# Redesigning a minibinder for the toxin PasT

The target was PasT, the persistence and stress-resistance toxin from Betaproteobacteria, shown here as a sequence that may be only one domain of the protein. The site posed a mixed chemical problem. Its middle was greasy: F55 and L58 on a strand, and L114, V118, P121 and V122 along a helix. Around that patch stood the lysines K59, K113 and K117, each carrying a positive charge. A binder therefore had to bury apolar side chains without leaving the lysines poorly matched.

Target sequence: MTRVEKSVLVMYPALSMWQLVEDIPRYSEFLPWCSEAVIHEREAEHTKATIFINFHGLKQQFTTSNTSVAGERVLMELVEGPFQHLRGEFVFKALREDACKIEFVLEWTFSSKLLEKVVGPVFQHIANTMVDAFVSRADDLHSRGIRGY

The starting design was a 71-residue minibinder built from three helices.

Starting binder sequence: QFSESAFALIMRLVKSAKNKDELYEAFKRLFRQLMEEEDDDDDDEEEEEEFEELYSIVLDMYEDYMEELNQ

In silico complex, binder last:
């Protein structure tokens, strides 16, 4: 089982950062490895979505069932994909009205040892850069004068 | 001994093969090499499934690369 943990402090509201993580259809705008992201089901606290990866021609996809608490948490659990298991979590801890701590964890095991050898380093790179990508998106929105960033 | 990632080796194969036949033969050599590093307790049916799965990924990468070259 492979695990990545990342935490950062950002000068954006917890709710704003949570909203970026929840805005799944826009992932392809700022996640270089994400070619498409599609919501299949969305309710107040639940989302089912598929993430499509394209990293230098390496194509993968996986579907998660997400449980969310606004401004506080997103839990992602595997529905389908090239994994025996996959579980992820974002936690947003408000420090001030305009600052928060983001804690991210992602755990996975590929369904094939050979896929783990080939795809594993790519997926680990994706996981290690995930939080920084959302922070960069917030910085970009801020530079454009978008309210809330 | 072997420090280069499997992904990097695959990318090199994809970019150097002149055609699909050459890609397949190069991939067979790479796959055998990768399996020798992991060869503890193998089943021939599992190896064939892994071969087909990984080769389909490699072939897809190759076809995308060749299409990019034609643009």
């Amino acid at each position: 089982m492979t695990r990545v943990e990342k935490s950062v402090l950002v000068m954006y509201p917890a709710l704003s950062m949570w909203q970026l993580v929840e805005d799944i259809p826009r992932y392809s705008e700022f996640l270089p490895w994400c070619s498409e992201a599609v919501i299949h089901e969305r309710e107040a606290e639940h989302t089912k979505a598929t993430i499509f990866i394209n990293f230098h021609g390496l194509k993968q996809q996986f579907t998660t069932s997400n449980t969310s608490v606004a401004g506080e948490r997103v839990l992602m659990e595997l529905v389908e994909g090239p994994f025996q298991h996959l579980r992820g979590e974002f936690v947003f801890k408000a420090l001030r009205e305009d600052a928060c701590k983001i804690e991210f964890v992602l755990e996975w095991t590929f369904s094939s040892k050979l896929l783990e050898k080939v795809v594993g380093p790519v997926f680990q790179h994706i996981a290690n850069t995930m939080v920084d990508a959302f922070v960069s998106r917030a910085d970009d929105l801020h530079s454009r004068g978008i309210r809330g960033y | 001994q072997f420090s280069e990632s499997a992904f990097a080796l695959i990318m090199r194969l994809v970019k150097s093969a002149k055609n699909k036949d050459e890609l397949y033969e190069a991939f067979k050599r790479l796959f055998r090499q990768l399996m020798e590093e992991e060869d503890d307790d193998d089943d021939d049916e599992e190896e064939e499934e892994e071969f087909e799965e990984l080769y389909s990924i490699v072939l897809d990468m190759y076809e995308d690369y060749m299409e990019e070259l034609n643009q």

In its modelled complex, binder helix 1 laid A6, F7, I10 and M11 over the greasy patch. Helix 2 brought L34, E37 and E38 to K117, with both glutamates forming salt bridges. Helix 3 placed E50 and L54 near L114, M61 over G57 and L58, and D60 and D64 in salt bridges with K59. No effect on binding described below was measured in a laboratory; all of them, like the structures, were computed by a structure prediction model. Each candidate was compared with the incumbent, the best design up to that point.

1. The first candidate carried the replacement I10Y, in the middle of helix 1. It was less likely to bind, by the model, so the starting design remained the incumbent. I10 had rested against the target's V118. With tyrosine there, the model could not settle on a placement for the binder, perhaps because the bulkier, more polar side chain suited the space beside V118 poorly.

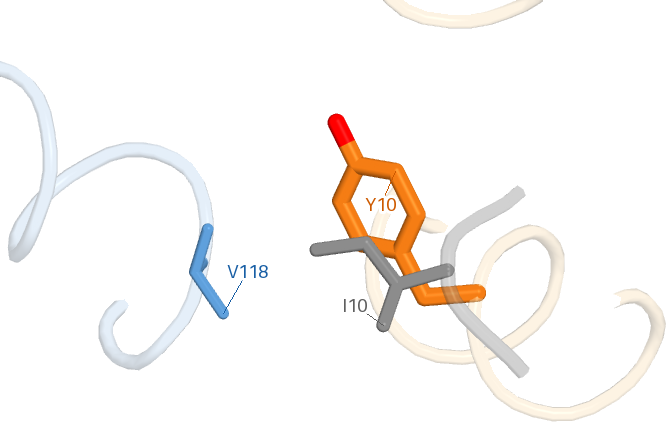
Close-up of I10Y beside the target's V118, with the old side chain in gray, the new one in orange and the target residue in blue. These views use one predicted model apiece and draw its polar contacts as dashes; a bond that most other predictions lack is treated as absent in the text.

2. The next candidate was F7A, also on helix 1, and it was predicted to impair binding; the incumbent stood. F7 had covered the target's F55, L58 and V122. Alanine is far smaller than phenylalanine and probably left much of that apolar surface uncovered. Again the model reached no dependable pose.

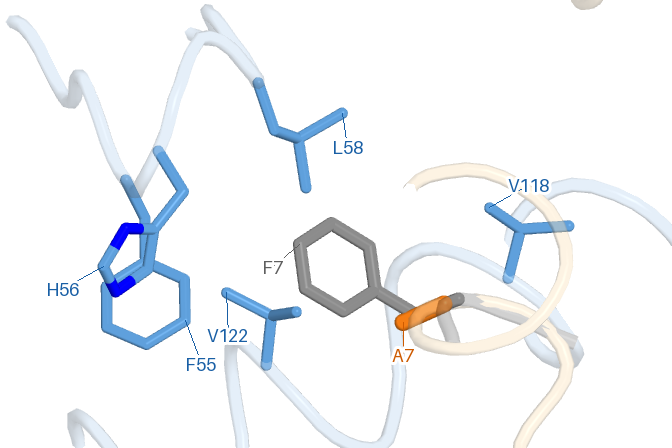
Close-up of F7A, laid onto the earlier design's pose, with F55, H56, L58, V118 and V122 of the target.

3. D64A, near the end of helix 3, ranked better and became the incumbent. This was a surprise on contacts alone: D64 had formed a salt bridge with the target's K59, while A64 only grazed H56 and G57. D60 also lost its salt bridge with K59, and L34 lost a hydrogen bond from its backbone to K117. The one gain was I57 settling against L58. That apolar contact may have helped, but the contacts do not fully explain the result.

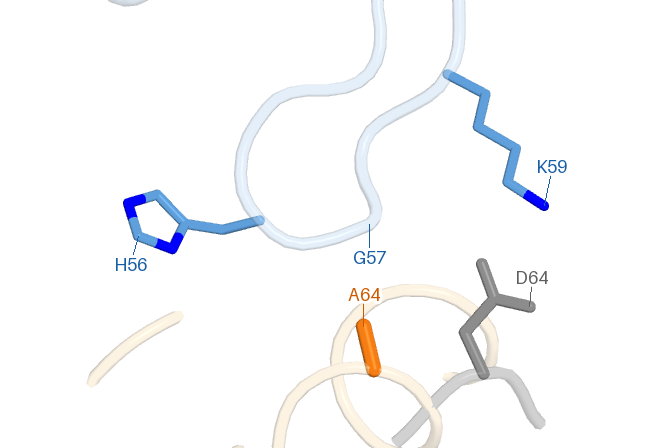
Close-up of D64A with H56, G57 and K59 of the target.

4. F7R returned to position 7, now in the D64A background, and was predicted to impair binding severely. The incumbent was kept. F7 had been covering F55, L58, P121 and V122, all of them apolar. Arginine is long enough to reach such a surface, but its charge is a likely mismatch there, and the model found no reliable placement.

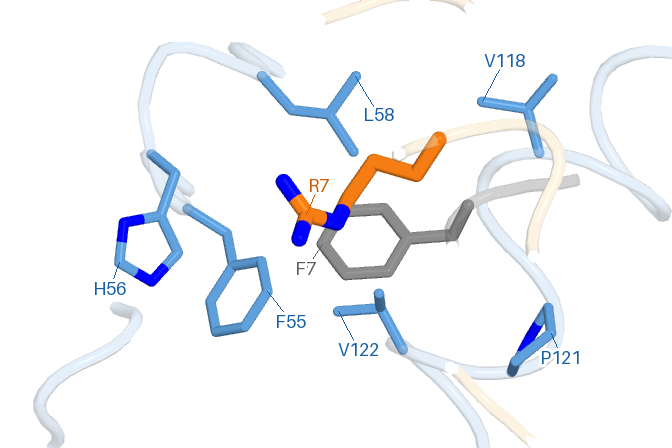
Close-up of F7R with F55, H56, L58, V118, P121 and V122 of the target.

5. E38L, on helix 2, was predicted to boost binding by a large margin and became the new incumbent. E38 had touched K113 and made a salt bridge with K117. L38 gave up that charge pairing but lay against K113, L114 and K117. The likely benefit was apolar contact, both with L114 and with the carbon-rich stretches of the lysine side chains.

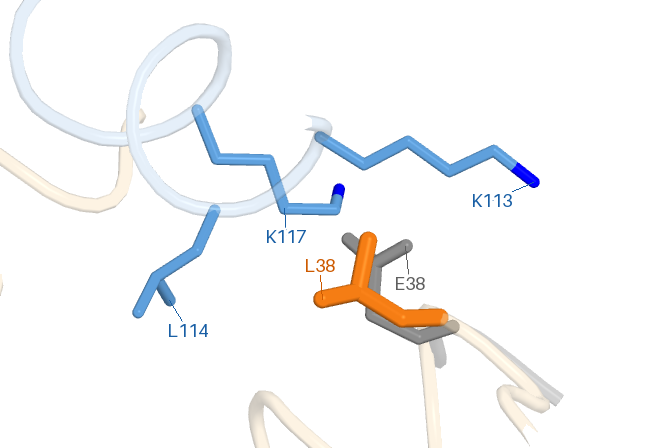
Close-up of E38L with K113, L114 and K117 of the target.

6. I57F, on helix 3, came out far behind in the prediction, so the incumbent did not change. I57 had sat against the target's L58. F57 instead met Q60, L115 and V119, and the contact with L58 was gone. The larger ring was probably too big for the isoleucine's place, and the new contacts did not make up for the shift.

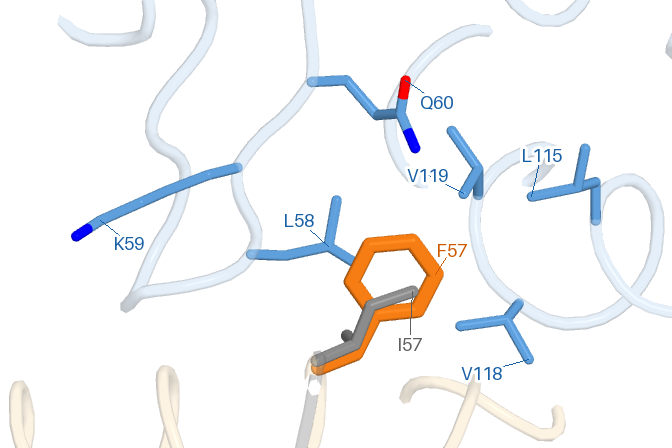
Close-up of I57F with L58, K59, Q60, L115, V118 and V119 of the target.

7. I10M tested a flexible apolar side chain at position 10, and it ranked worse. The incumbent stayed. Both I10 and M10 contacted V118, so the contact record does not explain the loss. At most, it suggests that touching V118 was not enough and that the shape of the side chain mattered too.

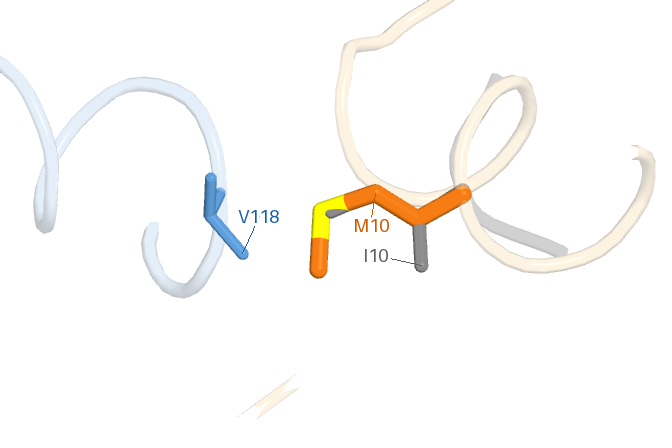
Close-up of I10M beside V118 of the target.

8. F7L kept position 7 apolar, yet it was much less likely to bind, by the model, and was not carried forward. F7 had touched F55, H56, L58 and V122; L7 reached only P121. Nearby, S5 lost its contact with P121 and A6 its contact with V118, while E53 gained one with L115. Leucine is smaller than phenylalanine and lacks the ring, which may be why it could not cover the same surface.

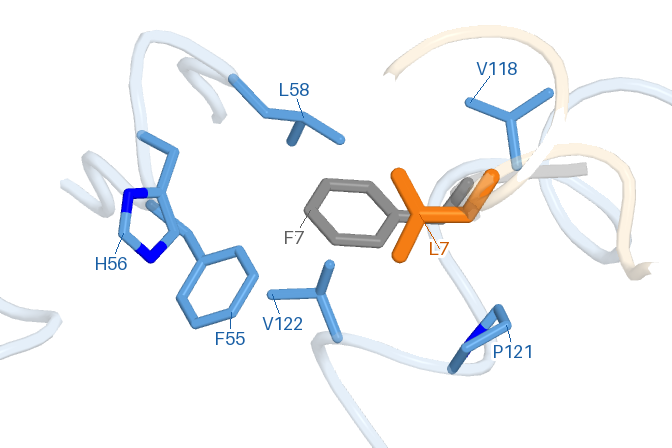
Close-up of F7L with F55, H56, L58, V118, P121 and V122 of the target.

9. D60H, on helix 3, was predicted to diminish binding strongly, and the incumbent held. D60 had only light contact with G57 and K59 by this stage. H60 kept a light touch on G57 but none on K59, and I57 came away from L58. Losing a negative charge close to a lysine is a plausible part of the cost.

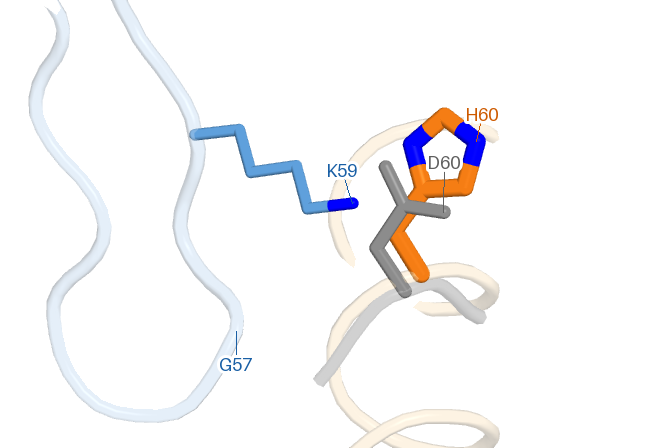
Close-up of D60H with G57 and K59 of the target.

10. M61R, one position further along helix 3, ranked far worse and left the incumbent in place. M61 had covered G57 and L58. Arginine put a positive charge where an apolar side chain had been, probably a poor match for L58, and the model offered no trustworthy pose.

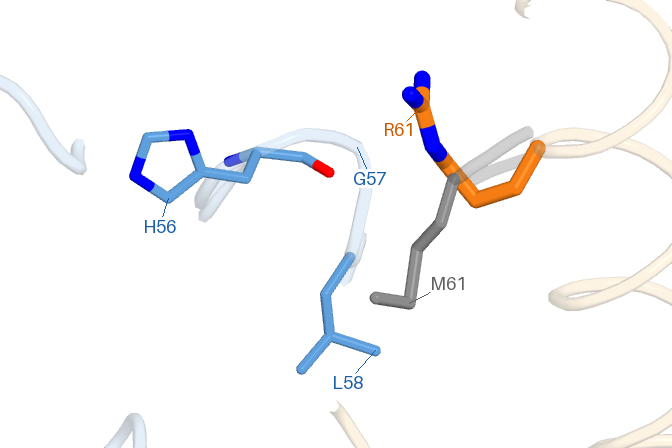
Close-up of M61R with H56, G57 and L58 of the target.

11. I10T went back to helix 1 and came out behind in the prediction; the incumbent was retained. I10 had rested on V118, whereas T10 made only slight contact with it. F7 picked up a contact with P121, without rescuing the candidate. Threonine is smaller and more polar than isoleucine, a likely disadvantage beside a valine.

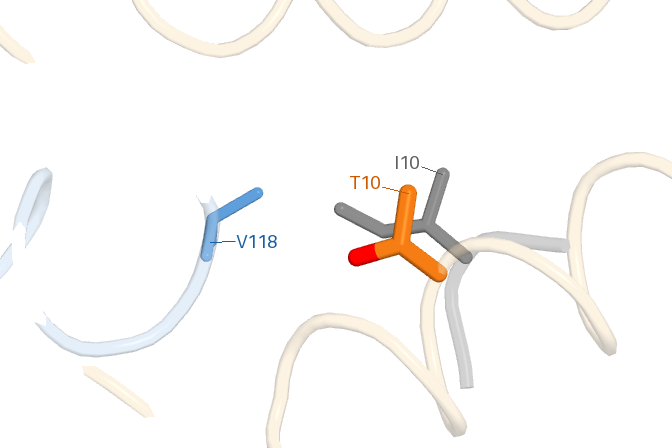
Close-up of I10T beside V118 of the target.

12. I57L, a subtle replacement on helix 3, was predicted to impair binding, and the incumbent survived. The two side chains have the same atoms in a different arrangement. Even so, I57's contact with L58 gave way to faint touches on G57, K59 and Q60. The branching of isoleucine seemingly fitted this spot better.

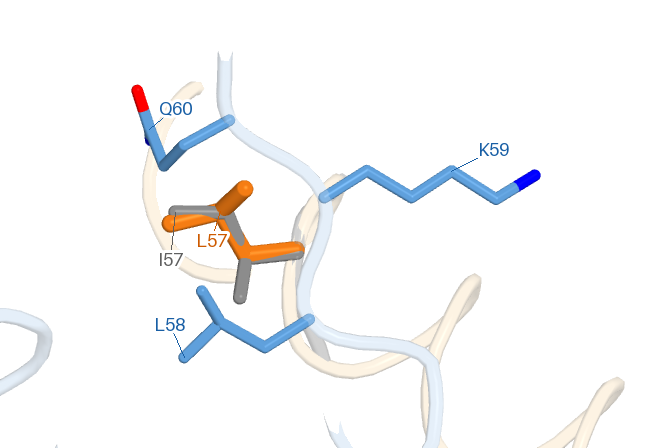
Close-up of I57L with L58, K59 and Q60 of the target.

13. L38Y altered the leucine introduced earlier on helix 2. It was less likely to bind, by the model, so L38 stayed in the incumbent. L38 had touched K113, L114 and K117, but Y38 kept only K117. Tyrosine's greater size and polar hydroxyl may have made it a weaker partner for this mixed surface.

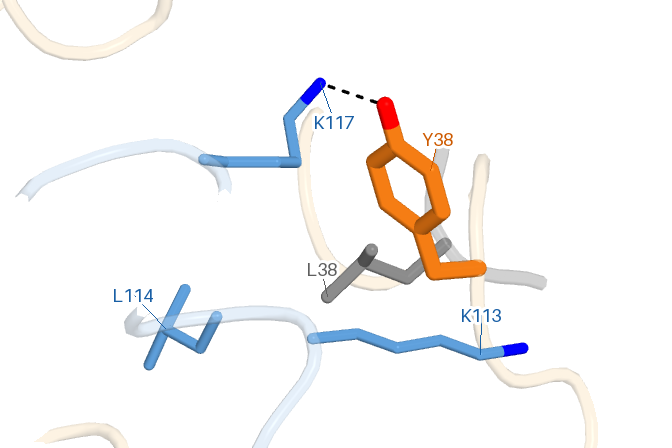
Close-up of L38Y with K113, L114 and K117 of the target.

14. D60T, on helix 3, ranked far worse, and the incumbent was unchanged. The contacts at position 60 actually grew firmer: D60 had lightly touched G57 and K59, and T60 rested against both. F7 also gained P121, but I57 lost L58. As threonine is uncharged, the missing negative charge near K59 again offers a plausible, partial reason.

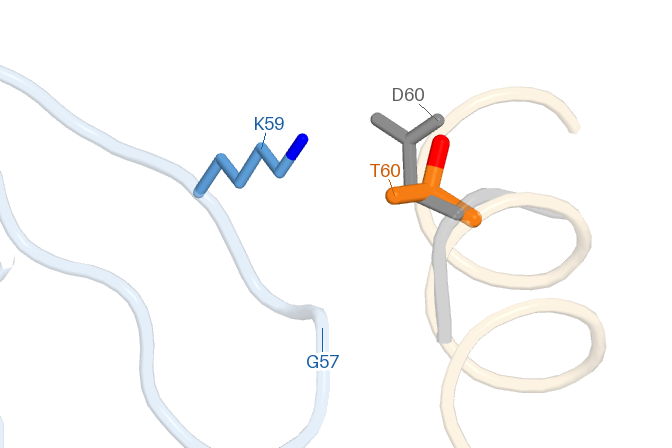
Close-up of D60T with G57 and K59 of the target.

15. A6Y, near the start of helix 1, was predicted to improve binding and became the incumbent. A6 and Y6 contacted the same two target residues, K117 and V118. The larger aromatic side chain probably covered more of them, although the list of contacts alone does not show it.

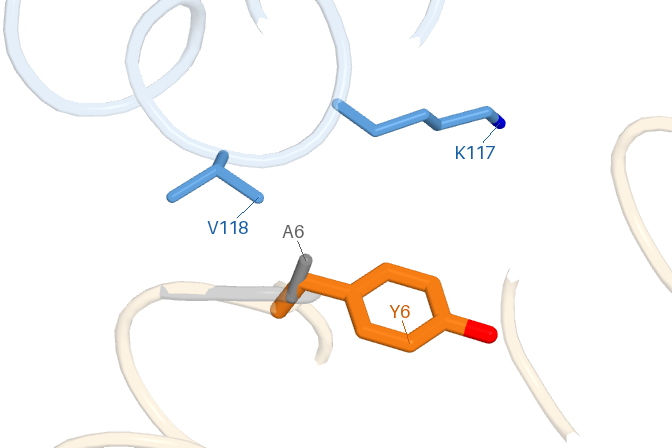
Close-up of A6Y with K117 and V118 of the target.

16. Y6R changed that new tyrosine and was predicted to diminish binding by a wide margin. Y6 was kept. R6 still touched K117 and V118, but it set a positive charge against a lysine, a probable source of repulsion. F2 also lost its contacts with F55, P121 and V122.

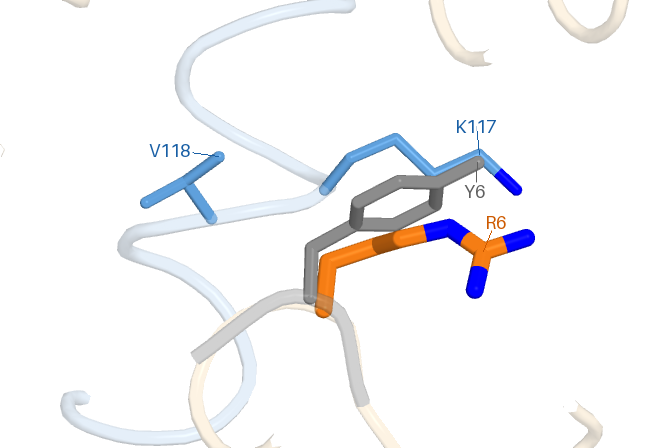
Close-up of Y6R with K117 and V118 of the target.

17. E50D, on helix 3, left the ranking about level, so the incumbent was not replaced. Glutamate and aspartate both contacted L114 and both carry a negative charge. The shorter side chain seemed to make little difference here.

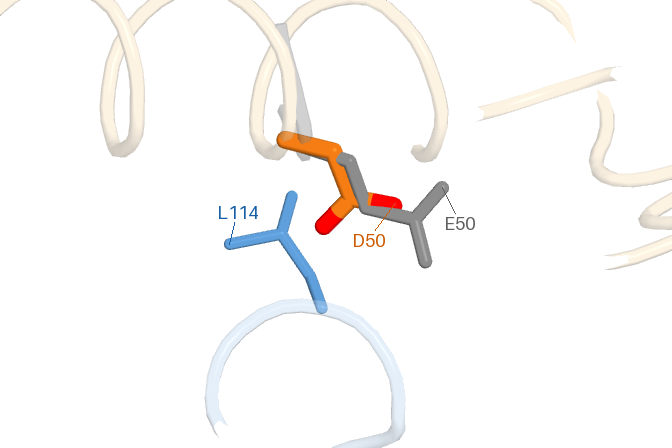
Close-up of E50D beside L114 of the target.

18. F2P, in the loop before helix 1, also made essentially no difference to predicted binding, and the incumbent remained. F2 had touched F55, P121, V122 and H125, whereas P2 held no steady contact with the target. The contacts do not explain why losing them cost so little.

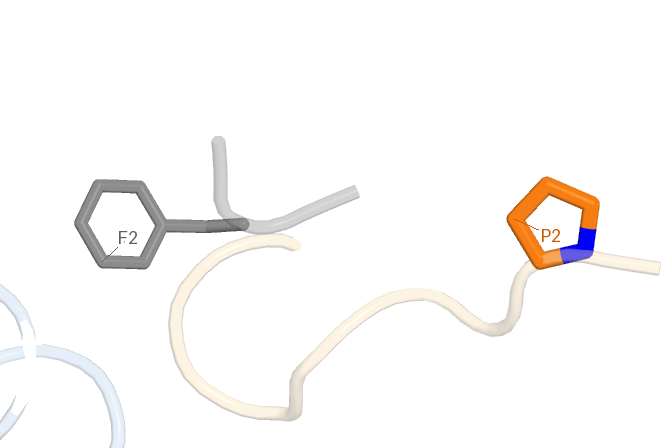
Close-up of F2P, with the old binder laid onto the new pose and no target residue near enough to be drawn.

The overall best design was therefore the one carrying D64A, E38L and A6Y, and it ranked far better than the starting design.

Final binder sequence: QFSESYFALIMRLVKSAKNKDELYEAFKRLFRQLMEELDDDDDDEEEEEEFEELYSIVLDMYEAYMEELNQ

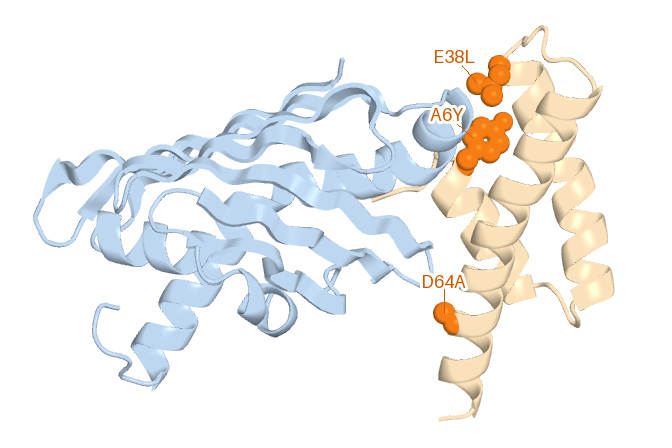
The whole final complex, with the target in pale blue, the binder in pale orange and the side chains that differ from the start as orange spheres.

Taken together, the predictions favored a binder that covers the greasy patch with well-fitted apolar side chains and treats each lysine according to its surroundings. Position 7 wanted phenylalanine over F55, L58 and V122; alanine, leucine and arginine all fared worse. Position 10 favored isoleucine beside V118, and position 57 favored isoleucine near L58, where even closely related side chains lost ground. At position 61, methionine was preferred to arginine.

Around K117, position 38 favored leucine over both glutamate and tyrosine, while position 6 favored tyrosine over alanine and arginine. Near K59, the aspartate at 60 was worth keeping against histidine and threonine, yet the one at 64 was better replaced by alanine. A salt bridge in the model was thus no guarantee that a residue was the best choice.

The predictions advise against positive charge at positions 6, 7 and 61, and against assuming that a preserved contact means preserved binding. Positions 2 and 50 tolerated the single replacements tried there. Other contacting residues, such as L34, E37 and L54, were never varied, so their importance remains open.